Student: What surface does this antibody Fv cover on its target, a CENP-V/GFA domain-containing protein? Here are the sequences, numbered sequentially along each chain.

Target: MSDFQTETTPTARKQHKCCECYGVIGPGQKYQLITGSWDGDMDTFKTCIPCVEARTWATAQPEWGGDGEHLYYFGRLDVDLADLAPEIRSQDGRRFHAYRLQALMSRRRNAGRASRAAA

Starting design: VH: QVQLVQSGAEVKKPGASVKVSCKASGYTDTNDFLNWVRQAPGQGLEWIGVILYSKLTTWLDQKFKDRVTITVDKSTSTAYMELSSLRSEDTAVYYCARTDILRLGNGYWGQGTLVTVSS VL: EIVLTQSPATLSLSPGERATLSCRASESLRFVGIYFLNWFQQKPGQPPKLLIHAADELQSGVPSRFSGSGSGTDFTLTISSLEPEDFAVYFCQQTLTVPWTFGGGTKVEIK

Tutor: It covers a mostly helical patch, target I49 to W57 and G93 to R107, plus the loop around Q91. The structures and all effects on binding come from computation, not experiment.

Student: What happens with VH T58V, VL G33V and VL V98T?

Tutor: The predicted effect is strongly negative. Originally VH T58 grazes target Q91 and F96, VL G33 grazes E53, and VL V98 lies beside G93 and F96. The variant cannot be placed reliably, so its contacts offer no explanation.

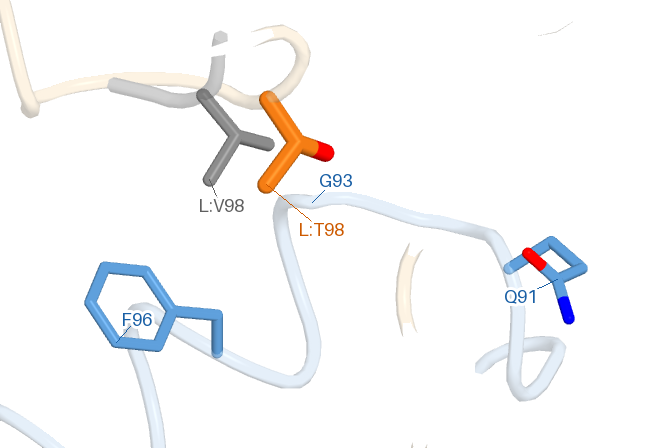
VL V98T near target Q91, G93 and F96, with the old side chain gray, the new one orange and target residues blue. The close-ups each come from a single predicted structure, whose polar contacts are dashed; some don't hold up in repeat predictions, and the text doesn't count them.

Student: Back on the starting design, what about VL V32I, F36Y and L96M?

Tutor: That is predicted to bind worse. In CDR-L1, I32 keeps target E53 and L101 but loses valine's contacts with P50 and A54 and its backbone hydrogen bond to E53. Y36 still meets target R100, and M96 gains a backbone hydrogen bond to H97. The larger isoleucine may fit poorly, though no swap is isolated.

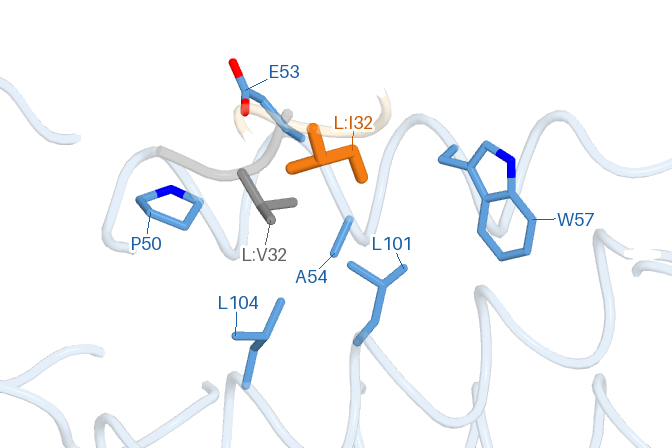
VL V32I among target P50, E53, A54, W57, L101 and L104.

Student: And VH D100S with I101D, in CDR-H3?

Tutor: This is expected to be a weaker binder. VH position 100 has no steady target contact either way. D101 gives up isoleucine's hydrophobic contact with target A103, and VH L102 loses its backbone hydrogen bond to R107. The starting design remains the incumbent.

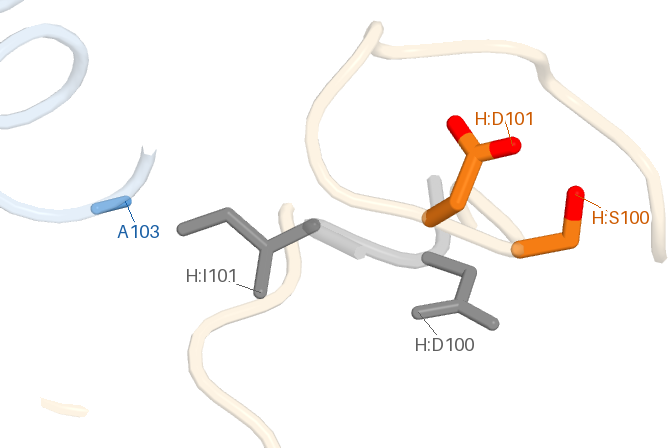
VH I101D and D100S, with target A103.

Student: What if VH I101D comes with VH T57D and VL T97E?

Tutor: The combination is predicted to strengthen binding and becomes the incumbent. In CDR-H2, T57 hydrogen-bonds to target R95 and touches F96; D57 instead forms a salt bridge with R95 and a hydrogen bond to Y99. D101 and E97 find no steady partner, while VH L102 shifts from target R107 to R100. The new charge pair is the likeliest explanation, but all three swaps carry forward together.

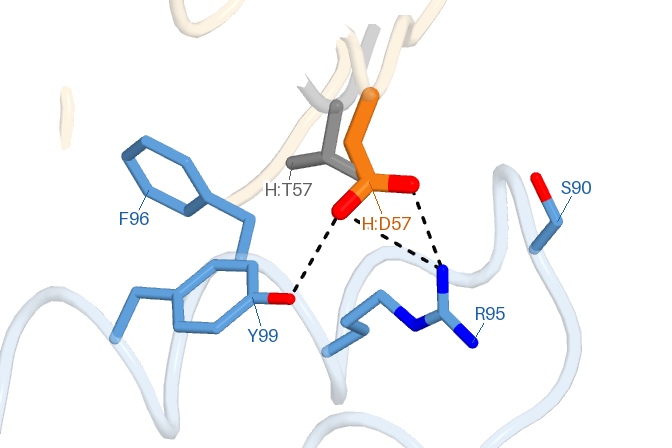
VH T57D beside target S90, R95, F96 and Y99.

Student: How do VL G33N and V98N fare on that background?

Tutor: The predicted effect is negative. N33 reaches target P50, where glycine only brushes E53, but N98 loses valine's contact with F96. A polar amide is probably a poor partner for that hydrophobic ring.

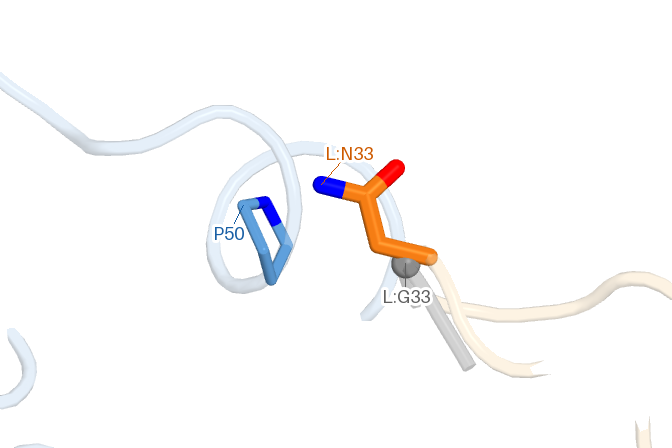
VL G33N next to target P50.

Student: What about VH L52M, VH T58S and VL F36H?

Tutor: They are predicted to weaken binding greatly. M52 stays against target Y99, S58 remains peripheral, and H36 adds a hydrogen bond to its existing neighbor, R100. Elsewhere contacts are traded: VH D57 fits less closely against target R95 and VL F31 leaves E53, while VH L102 reaches R107. These shifts do not clearly explain so large a drop.

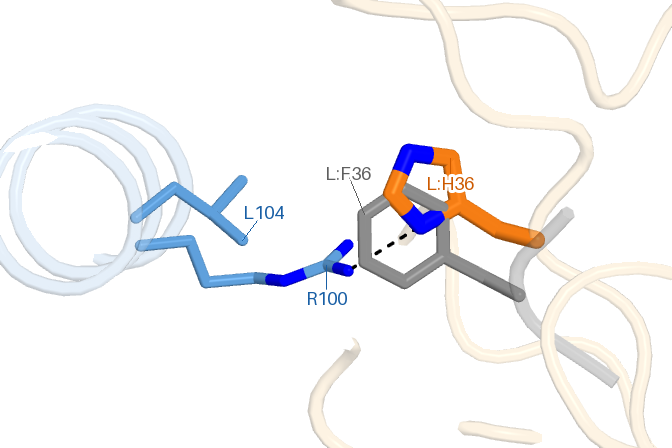
VL F36H with target R100 and L104.

Student: And VH K55S with L102D?

Tutor: Predicted binding is about the same, so the incumbent stays. S55 touches target Y99 as lysine does. D102 exchanges leucine's contacts with R100 and A103 for one with R107, without a salt bridge, and VL F31 loses E53 and H97. These positions may be tolerant, or the effects may cancel.

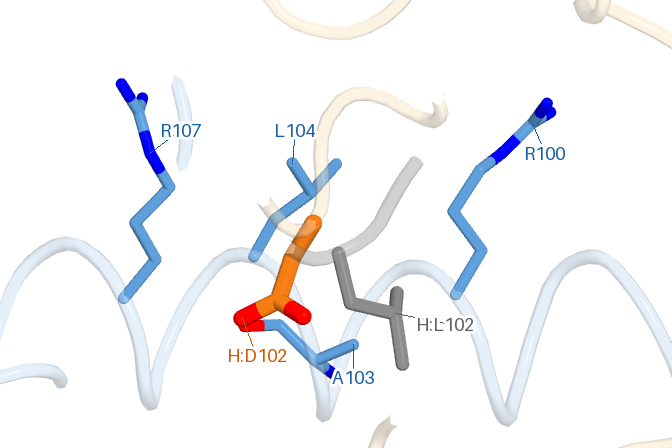
VH L102D near target R100, A103, L104 and R107.

Student: What follows from VH D57W and VL T95Q?

Tutor: The variant is expected to be a weaker binder. W57 lies against target A85, R95 and Y99 but loses the salt bridge and hydrogen bond. Q95 keeps the backbone hydrogen bond to target R100. This suggests that charge pairing serves VH position 57 better than bulk.

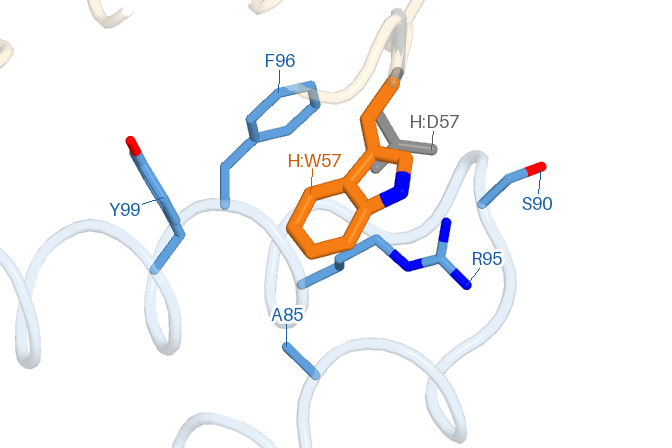
VH D57W among target A85, S90, R95, F96 and Y99.

Student: How about VL F31Y, I34R and T95V?

Tutor: That is predicted to bind far worse. In the incumbent, F31 nestles among target E53, W57, H97 and L101, I34 meets L104, and T95 bonds to R100 through the backbone. No dependable pose emerges for the variant. A hydroxyl and a positive charge may be unwelcome at these largely hydrophobic contacts.

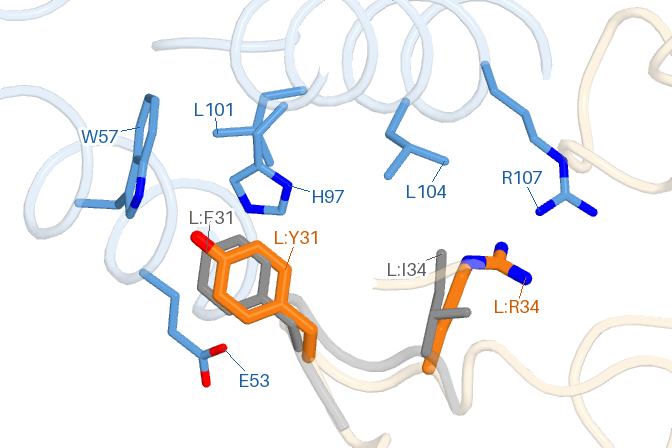
VL F31Y and I34R laid onto the earlier design's pose, with target E53, W57, H97, L101, L104 and R107.

Student: What do VH L52H and VL G33Q do?

Tutor: Their predicted effect is positive, and both enter the incumbent. H52 keeps the contact with target Y99. Q33 extends to I49 and P50, covering surface that glycine cannot reach. That may account for the gain, although histidine could contribute. It comes despite VH R103 approaching the like-charged target R107.

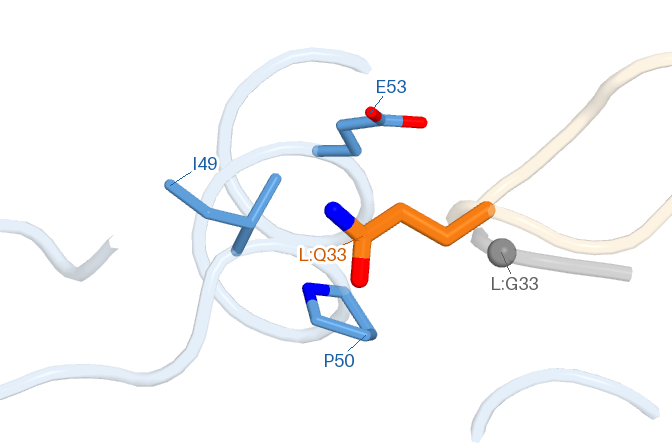
VL G33Q beside target I49, P50 and E53.

Student: Then what about VH H52W, VL F31I and VL V32R?

Tutor: This is expected to be a much weaker binder. Beforehand, H52 meets target Y99, F31 meets W57 and L101, and V32 touches P50 with a backbone hydrogen bond to E53. The new arrangement is too uncertain to read, so crowding by tryptophan or arginine is only a guess, as is the cost of losing F31's ring.

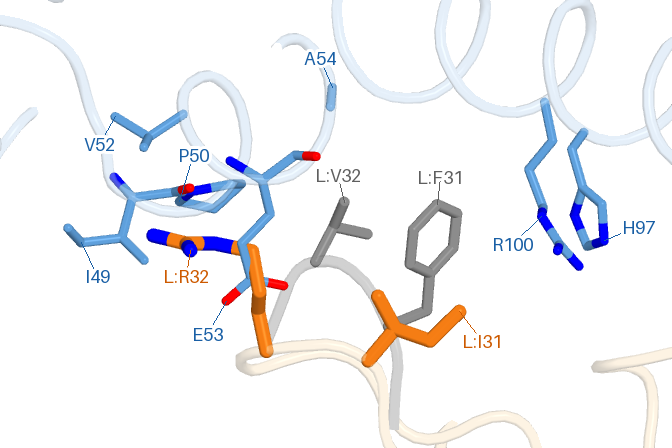
VL V32R and F31I laid onto the earlier design's pose, with target I49, P50, V52, E53, A54, H97 and R100.

Student: And VL R30N, Q33Y and W100E?

Tutor: Together they are predicted to weaken binding sharply. N30 loses arginine's salt bridge with target E53, and Y33 trades P50 for E53 while keeping I49. In CDR-L3, E100 gains a salt bridge with target R100 but abandons F96. VH D101 also loses the salt bridge it has with R107 in the incumbent. The new ion pair apparently cannot repay these losses.

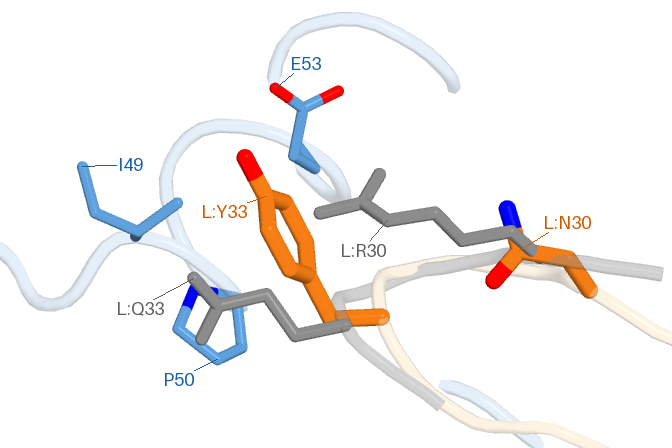
VL Q33Y and R30N with target I49, P50 and E53.

Student: What happens with VH L104M, VL L96P and VL W100R?

Tutor: The predicted effect is heavily negative. M104 loses a faint contact with target R107, and P96 loses the backbone hydrogen bond to R100, perhaps because proline constrains the loop. VL R100 still touches target F96 but sits close to target R100, where repulsion is likely.

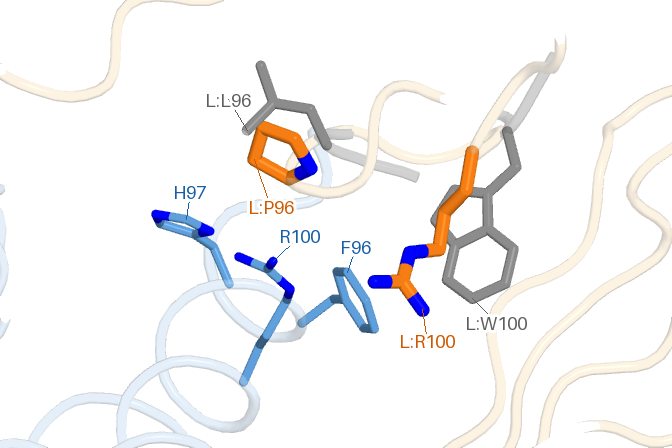
VL L96P and W100R near target F96, H97 and R100.

Student: How do VH L104P and VL F31L compare?

Tutor: They are predicted to bind much worse. P104 makes firmer contact with target R107, but L31 loses W57 and only skims L101. VH D101 switches its salt bridge from target R107 to R100. Leucine may fill the aromatic's place poorly, or proline may distort CDR-H3.

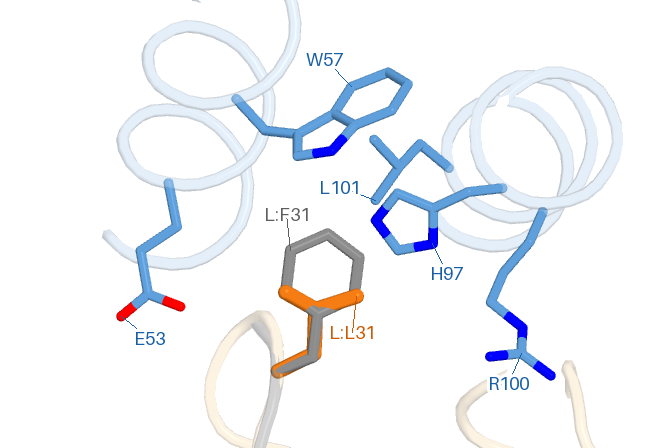
VL F31L among target E53, W57, H97, R100 and L101.

Student: And VH L102Q with VL V32L?

Tutor: The pair is predicted to weaken binding. Q102 leaves target R100 and A103, merely brushing R107 and A111. L32 touches E53 and L101 but loses P50 and the backbone hydrogen bond, as isoleucine does. VH D32 replaces D101 as the salt-bridge partner of target R107. The recurring losses suggest that valine is the better size for VL position 32.

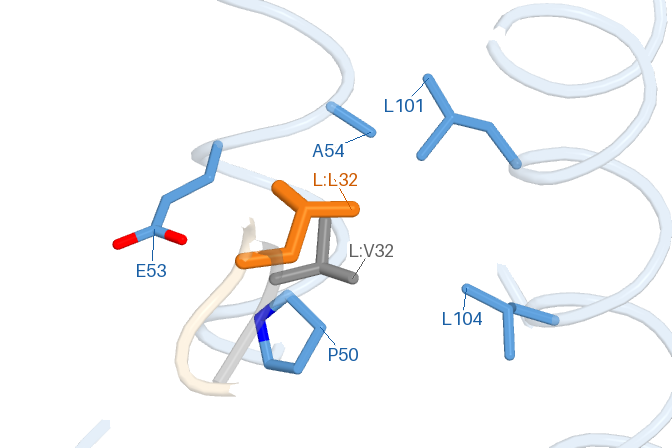
VL V32L among target P50, E53, A54, L101 and L104.

Student: Which design comes out best overall?

Tutor: The one carrying VH L52H, T57D and I101D with VL G33Q and T97E. It is predicted to bind far better than the start, with a confidently modelled interface.

Final design: VH: QVQLVQSGAEVKKPGASVKVSCKASGYTDTNDFLNWVRQAPGQGLEWIGVIHYSKLDTWLDQKFKDRVTITVDKSTSTAYMELSSLRSEDTAVYYCARTDDLRLGNGYWGQGTLVTVSS VL: EIVLTQSPATLSLSPGERATLSCRASESLRFVQIYFLNWFQQKPGQPPKLLIHAADELQSGVPSRFSGSGSGTDFTLTISSLEPEDFAVYFCQQTLEVPWTFGGGTKVEIK

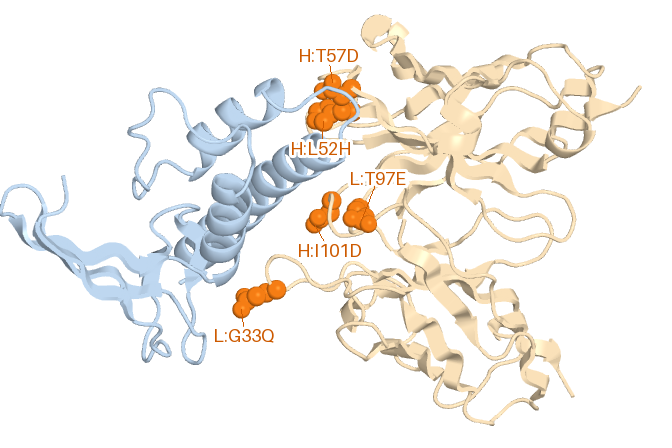
The whole final complex, with the target pale blue, the binder pale orange and side chains that differ from the start as orange spheres.

Student: So what does this target want from a binder?

Tutor: The predictions favor hydrophobic contact supported by well-placed charges, though grouped swaps leave individual contributions uncertain. Target F96 and Y99 are covered by the rings of VH F33, H52 and W59 and VL W100, helped by VL V98. CDR-L1 appears to want phenylalanine at 31 against W57 and L101, compact valine at 32, glutamine at 33 reaching I49 and P50, and hydrophobic I34 on L104.

For charge pairing, the favored design sets VH D57 against target R95, VH D101 against R107 and VL R30 against E53. Target R100 is held by VL F36 and backbone hydrogen bonds from VL T95 and L96.

The predictions argue against enlarging VL V32, replacing VL F31, putting polar residues at VL 98 or either charge at VL 100, introducing proline at VL 96 or VH 104, and trading VH D57 for bulk.